Q: A lone tryptophan sits among the aspartates and glutamates of one surface patch on a DUF6924 domain-containing protein from Streptomyces. What does a nanobody need to fit this target?

The target sequence, which may be one domain of the protein: MVELSGLSERSEFSPVIIRTDFTDEAAWQETTAELESSSPHDGDPAQSYDVVEAPELDGADTDAVLAAISADEELWEQLSVVFVADGTTMRAGHHALLAVTTMTREDFDDDEDYEAAVEFGREFRTVPSGVHSIHVNLELANMDFEEFSSSAHEDSEGVFRSFAER

The starting nanobody: QVQLVETGGGSVQAGDSLTLSCAASERISRFGVLGWYRQVPGKEREPVAALMRIRDRTNYADSVEGRFTISRDNAKNTMYLRMSSLKPEDTAVYYCAASRGLYLNSETAYWGQGTQVTVSS

This is the structural model for those sequences.
Amino acid sequence: MVELSGLSERSEFSPVIIRTDFTDEAAWQETTAELESSSPHDGDPAQSYDVVEAPELDGADTDAVLAAISADEELWEQLSVVFVADGTTMRAGHHALLAVTTMTREDFDDDEDYEAAVEFGREFRTVPSGVHSIHVNLELANMDFEEFSSSAHEDSEGVFRSFAER
Amino acid sequence: QVQLVETGGGSVQAGDSLTLSCAASERISRFGVLGWYRQVPGKEREPVAALMRIRDRTNYADSVEGRFTISRDNAKNTMYLRMSSLKPEDTAVYYCAASRGLYLNSETAYWGQGTQVTVSS
């Protein structure tokens, strides 16, 4: 089981980033630089996002990431979405992260409601500048996961882009 | 069909507390998400707090975290927003909202008519 204990001190408005590729530190630094520059907490030494860099998660897929998060009940109760920085993130010029819903079929009384929520999948790619907006809007139920995933589906590279980059 | 009615708004001084109520015309336990929004004249309506049936989660906008609490009473068919340590910046019209789905800004969401909260310095 992966230890996520450092996240227990996070603000509920801090996105959680799970690093699953450890082969390219320069690409990772470029990714975090973009995450930092697009945060609304600009200039605050307090974290604008939280990062998990557990070597045990090297190469982990979405199911393994969600399993690790769900084992931490406090964290699981706080997150509507988690973001994965994987090998694709490192290799792509846009450094898009994988946004993954924490909702499961068993969270719904009606399968139709679940199927609507995941109509365009349970995950989608986002540029780093979209991470905070996606997180906040889902946490406050202001937008649906489907609104972001359908937008990524329509993109020529399959990536959600922040409204400022459109 | 569904009607939501806010009460409890009014004028208070900075530092005071105020509790808003939102009575629903049908069982609030049937909604997937409940929430509060606020709107300052000339600005867009913004989310303040959400209560999701999924895992019974509560979440708050950064500007009110630690000061506001959303809750519900299924027996009274009412949701609440307890506001403490009020600031002049909290002055707005407050709206309650409910949706049977996963988010409040859908075409199927139900909205109250709003109640004014005014916080004097």

A: That tryptophan is target W76, with residues numbered sequentially along each chain, not by an antibody scheme. Every structure and outcome here is a prediction, and none rests on a binding measurement. The starting nanobody has no reliable placement on the target.

Q: What happens with I54→N in the binder's CDR2 loop and Y103→E in CDR3?

A: The pair is predicted to be damaging. Both substitutions trade hydrophobic surface for polar groups, but neither this variant nor the start docks convincingly, so contacts cannot explain the loss.

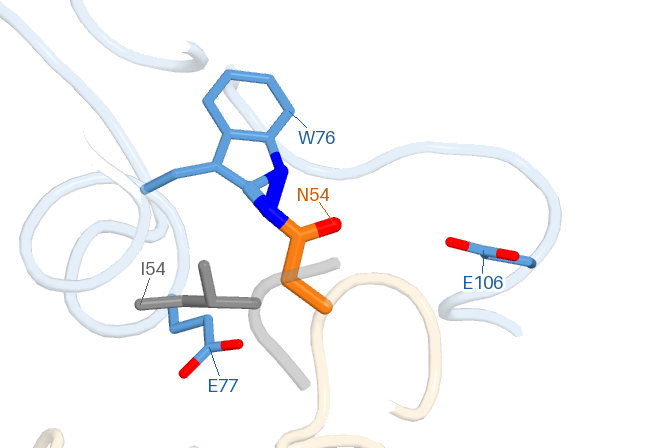
I54→N near target W76, E77 and E106, with the old binder laid onto the new pose; close-ups show the old side chain in gray, the new in orange and target residues in blue. The close-ups each come from a single predicted structure, whose polar contacts are dashed; the description keeps to bonds found in a majority of the models.

Q: And R55→I, in CDR2?

A: It is predicted to be damaging relative to the start. A long, positive hydrogen-bond donor becomes a branched hydrocarbon, and the binder's position stays uncertain.

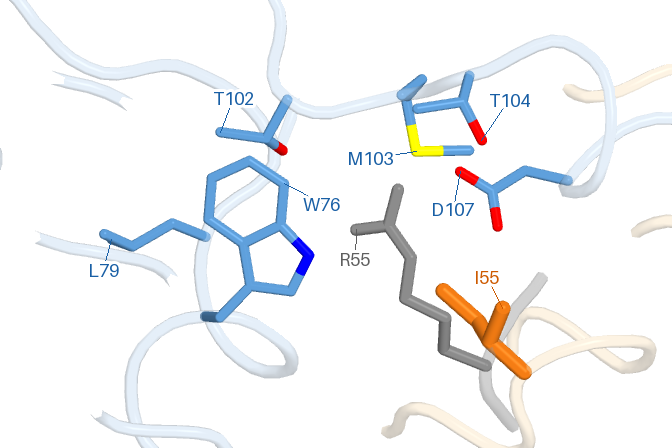
R55→I with target W76, L79, T102, M103, T104 and D107.

Q: How does N105→T in CDR3 fare?

A: The prediction is a damaging one. Threonine is still polar, though it branches closer to the backbone. No dependable interface is available to show why that matters.

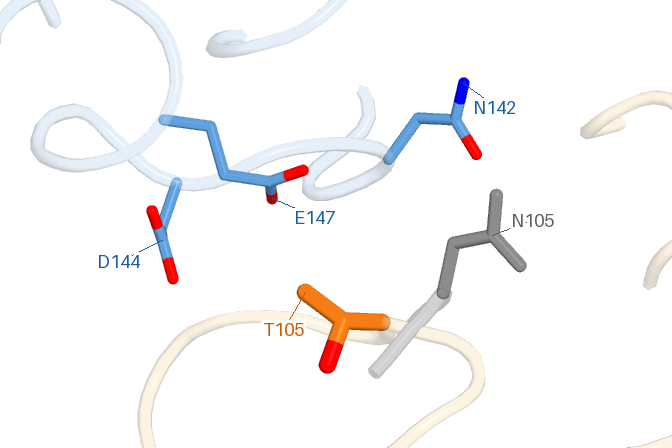
N105→T with target N142, D144 and E147.

Q: What about L102→V with L104→R, both in CDR3?

A: Together they are predicted to be damaging. One leucine shrinks and the other becomes positively charged. Their effects cannot be separated, and no clear binding mode appears.

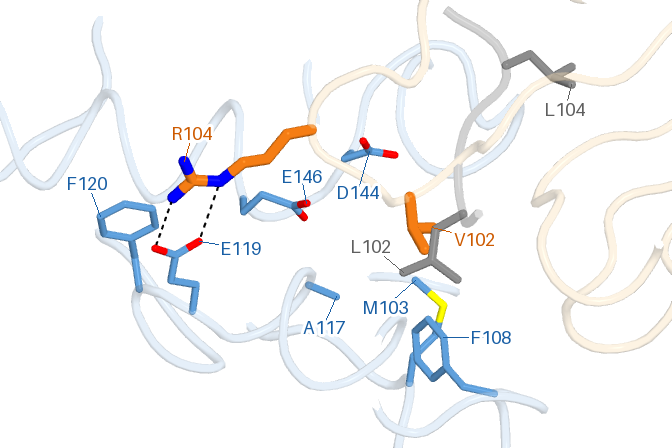
L102→V and L104→R with target M103, F108, A117, E119, F120, D144 and E146.

Q: Suppose CDR2 takes A50→L and I54→E.

A: That variant is predicted to be damaging. An extra carboxylate may suit an acidic target poorly, but without a settled pose this is only an inference.

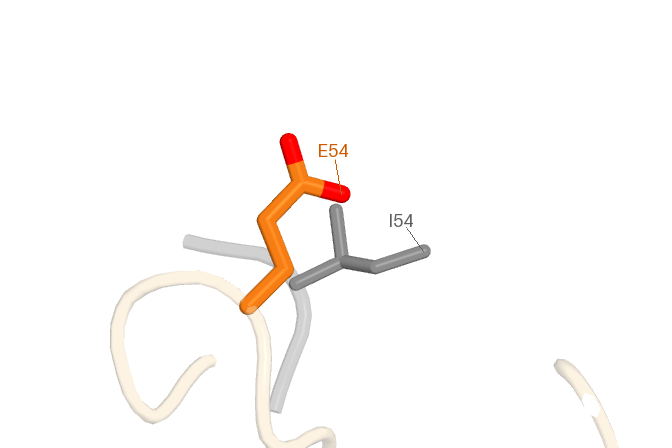
I54→E, with the old binder laid onto the new pose and no target residue close enough to draw.

Q: And A50→L paired with N59→E, also in CDR2?

A: This too comes out as damaging. It again adds bulk and negative charge, and again the docking is too uncertain to blame either substitution.

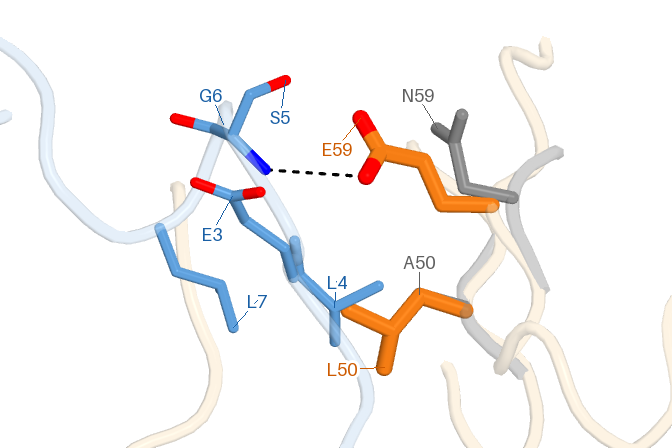
N59→E and A50→L with target E3, L4, S5, G6 and L7, the old binder laid onto the new pose.

Q: What does R57→H do in CDR2?

A: Histidine there is predicted to be damaging. It is shorter than arginine and mostly neutral, so lost positive charge could matter, though no trustworthy contacts support the idea.

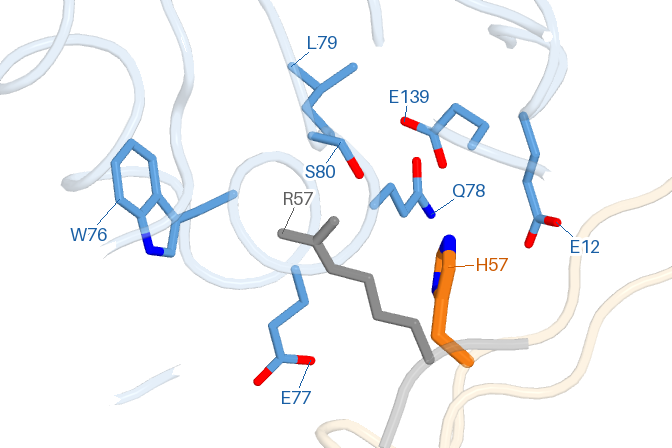
R57→H with target E12, W76, E77, Q78, L79, S80 and E139.

Q: What about I54→L in the same loop?

A: It is predicted to be damaging. Leucine keeps the size and hydrophobicity and only moves the branch point. With neither version firmly placed, the cause is unclear.

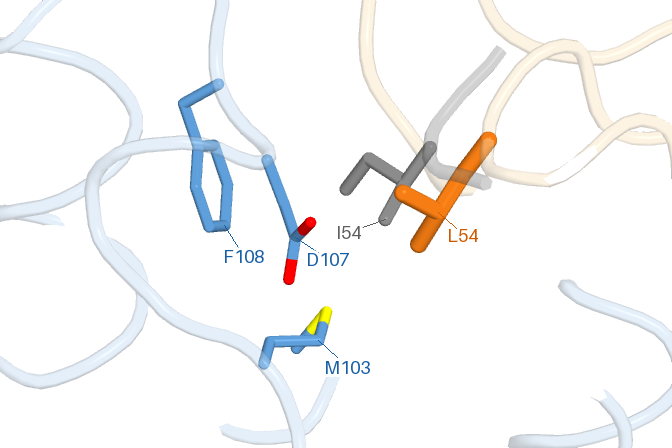
I54→L with target M103, D107 and F108.

Q: How about V33→Y in CDR1 with A50→M in CDR2?

A: A damaging effect is predicted. Two small side chains grow much larger without giving the binder a definite seat. The start remains the best design so far.

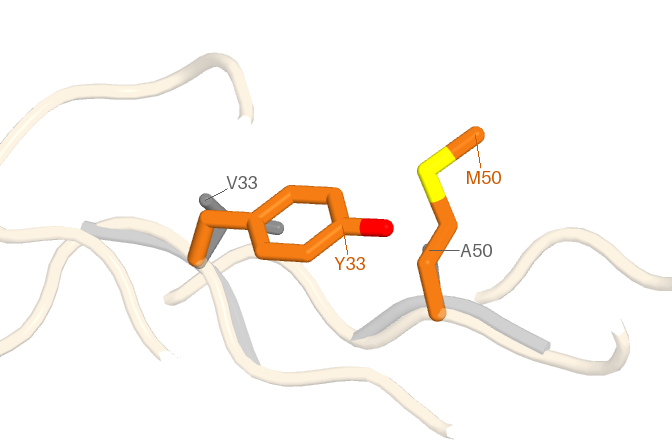
A50→M and V33→Y, with the old binder laid onto the new pose and no target residue close enough to draw.

Q: What comes of N59→K in CDR2?

A: It is predicted to be strongly advantageous, and this variant becomes the best design so far. Where the asparagine version has no reliable placement, the lysine version settles into a defined pose. Binder K59 forms a salt bridge with target E139, donates a hydrogen bond to the backbone of target Q78, and lies against both residues.

Lysine carries a positive amine at the end of a long, flexible chain, which probably lets it link these two stretches of the target. Asparagine is shorter and neutral, and the glutamate in the earlier paired variant has the same charge as target E139.

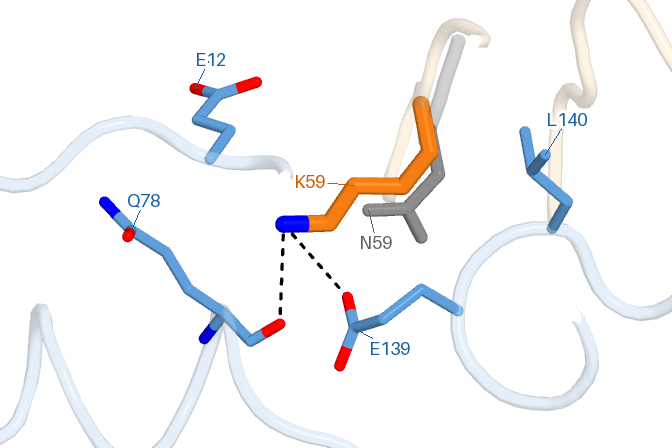
N59→K with target E12, Q78, E139 and L140.

Q: From there, what about M52→I with K59→N, both in CDR2?

A: The combination is predicted to be severely damaging. Beforehand, binder M52 rests on target A141 while K59 holds target Q78 and E139; afterwards, no defined pose remains. Losing the lysine is the likely cause, since that reverses the substitution that establishes the pose. This variant says little about isoleucine itself.

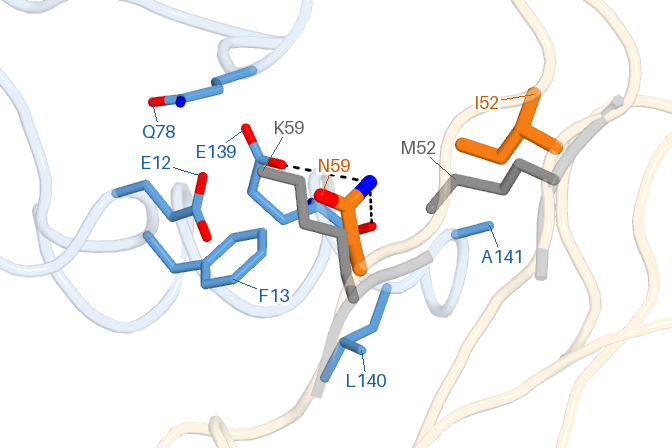
K59→N and M52→I with target E12, F13, Q78, E139, L140 and A141.

Q: And V33→Y in CDR1 with R55→Y in CDR2?

A: These are predicted to be very damaging. In the best design so far, binder V33 sits against target A141. Binder R55 hydrogen-bonds to the backbones of target W76, L79 and T102 and to the T102 side chain. It also lies along target W76 and M103 and forms a salt bridge with target D107.

With the tyrosines, the docking becomes unreliable. Tyrosine cannot reproduce arginine's charge or its spread of donors, and a ring at position 33 may crowd the target. Either could be responsible.

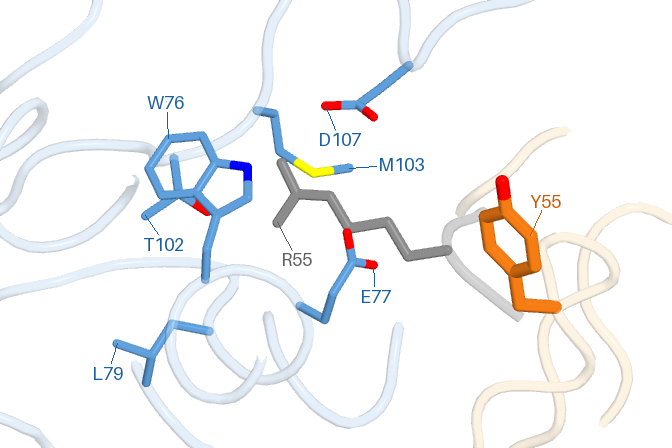
R55→Y with target W76, E77, L79, T102, M103 and D107, the variant laid onto the earlier design's pose.

Q: What happens with L102→N and E107→D in the binder's CDR3?

A: This pair is predicted to be advantageous, and both substitutions carry forward. Binder N102 leans on target F108 just as the leucine does, so that contact does not require a hydrophobic side chain. Binder position 107 has no lasting target contact in either form. Elsewhere, binder R55 gains close packing with target D107.

A neutral amide may suit the acidic surroundings of target F108 better than leucine, but neither substitution can be credited alone.

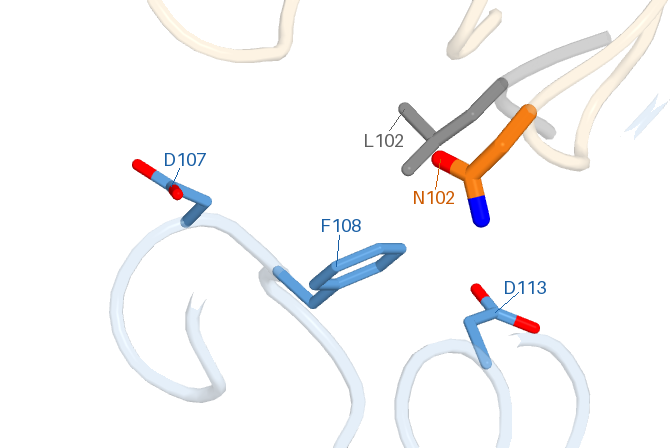
L102→N with target D107, F108 and D113.

Q: What about N102→D with N105→R in that loop?

A: The variant is predicted to be highly damaging. Binder D102 still touches target F108, and it adds hydrogen bonds to the backbone of target D109 and, through its own backbone, to target D113. However, its negative charge now sits close to that of D113. Meanwhile, binder N105 fits against target N142 with a backbone-to-backbone hydrogen bond, whereas R105 only grazes target N142 and E147.

Repulsion, the lost backbone pairing or both probably outweigh the new bonds. Evidently, adding an arginine is no guarantee of improvement against an acidic target.

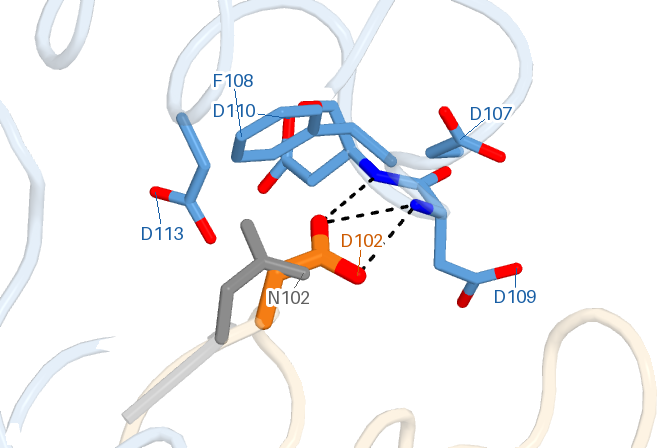
N102→D with target D107, F108, D109, D110 and D113.

Q: How does M52→I in CDR2 do by itself?

A: Alone it is predicted to be advantageous, and it joins the best design so far. Isoleucine meets target A141 as methionine does. Binder R55 picks up a hydrogen bond to target T102, one also seen in an earlier design. Binder A50 loses its packing with target L140, and binder R57 loses hydrogen bonds to the backbones of target E77 and L79.

That mixed exchange does not clearly explain the gain, although a stiffer side chain may fit more steadily. The result does strengthen the case that K59→N causes the damage when the two are combined.

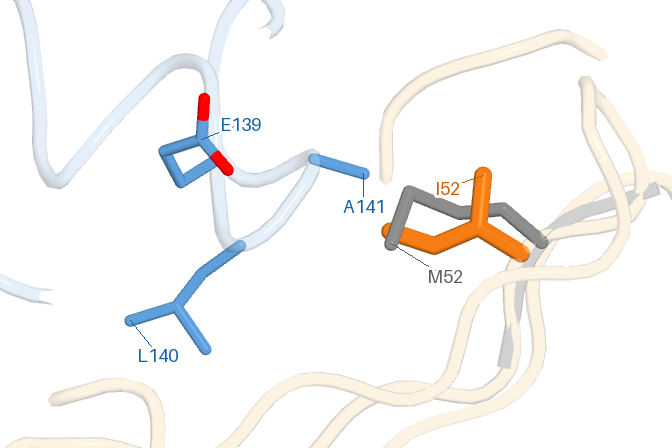
M52→I with target E139, L140 and A141.

Q: And A50→Y in CDR2 with L104→H in CDR3?

A: A strongly damaging effect is predicted. Binder A50 only brushes target L140, and binder L104 makes a backbone-to-backbone hydrogen bond with target A141. The variant has no dependable pose. Tyrosine may be too large for the space, or histidine may shift the loop and break the backbone pairing, but the two cannot be told apart here.

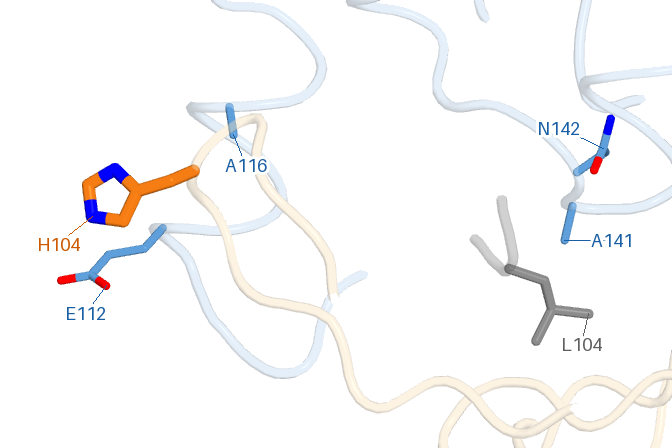
L104→H with target E112, A116, A141 and N142, the variant laid onto the earlier design's pose.

Q: What do S29→E in CDR1 and T108→D in CDR3 do?

A: They are predicted to be advantageous, and both are kept. Neither binder position touches the target consistently, before or after, and binder Y103 loses its packing against target N142. The contacts therefore leave the gain unexplained. It does suggest that negative charge can be accommodated away from the interface.

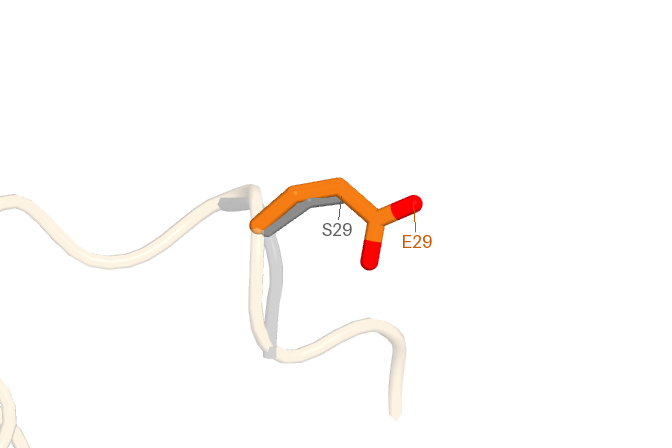
S29→E, with no target residue close enough to draw.

Q: What about R55→Q in CDR2?

A: Glutamine is predicted to be severely damaging. It only skims target M103 and D107, giving up arginine's hydrogen bonds to target W76, L79 and T102, its close packing and its salt bridge with target D107. Binder I54 also comes away from target F108, and binder R57 loses its hydrogen bond to target S80. New packing of binder A50, R57 and Y103 against target L140, E77 and N142, respectively, does not compensate.

This single substitution isolates the arginine's importance. Polarity alone seems insufficient here, probably because the site needs the reach, charge and multiple donors of a guanidinium group.

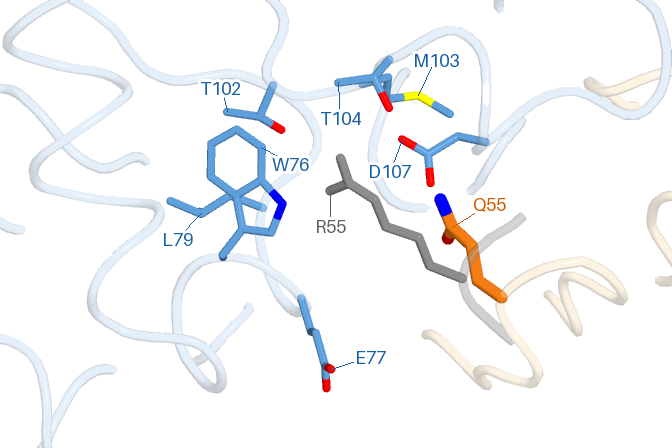
R55→Q with target W76, E77, L79, T102, M103, T104 and D107.

Q: Which design is best overall?

A: The one carrying S29→E, M52→I, N59→K, L102→N, E107→D and T108→D. It is predicted to be far better than the start, with a confidently modelled interface.

Its sequence: QVQLVETGGGSVQAGDSLTLSCAASERIERFGVLGWYRQVPGKEREPVAALIRIRDRTKYADSVEGRFTISRDNAKNTMYLRMSSLKPEDTAVYYCAASRGNYLNSDDAYWGQGTQVTVSS

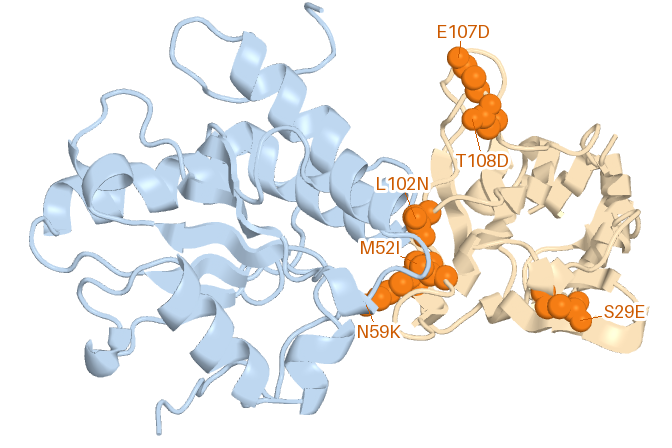
The whole final complex, with the target in pale blue, the binder in pale orange and side chains that differ from the start as orange spheres.

Q: So what does this target want from a binder?

A: Above all, the predictions favor two long, positive side chains in CDR2: lysine at 59 for target E139 and Q78, and arginine at 55 for target D107 and the backbone around target W76, L79 and T102. Isoleucine is preferred to methionine at 52, joining binder V33 over target A141.

In CDR3, they favor keeping the backbones of L104 and N105 paired with target A141 and N142, along with a neutral N102, which touches target F108 and, in the final model, hydrogen-bonds to target D113. That evidence is less direct, since most variants there combine substitutions. Other modelled contacts remain untested, including binder R53 with target D109 and framework Y37 and P47 with target N142.

The predictions argue against replacing binder R55 or K59. More tentatively, they disfavor bulky rings at binder positions 33 and 50, disruption of the CDR3 backbone pairing, and a carboxylate facing target D113.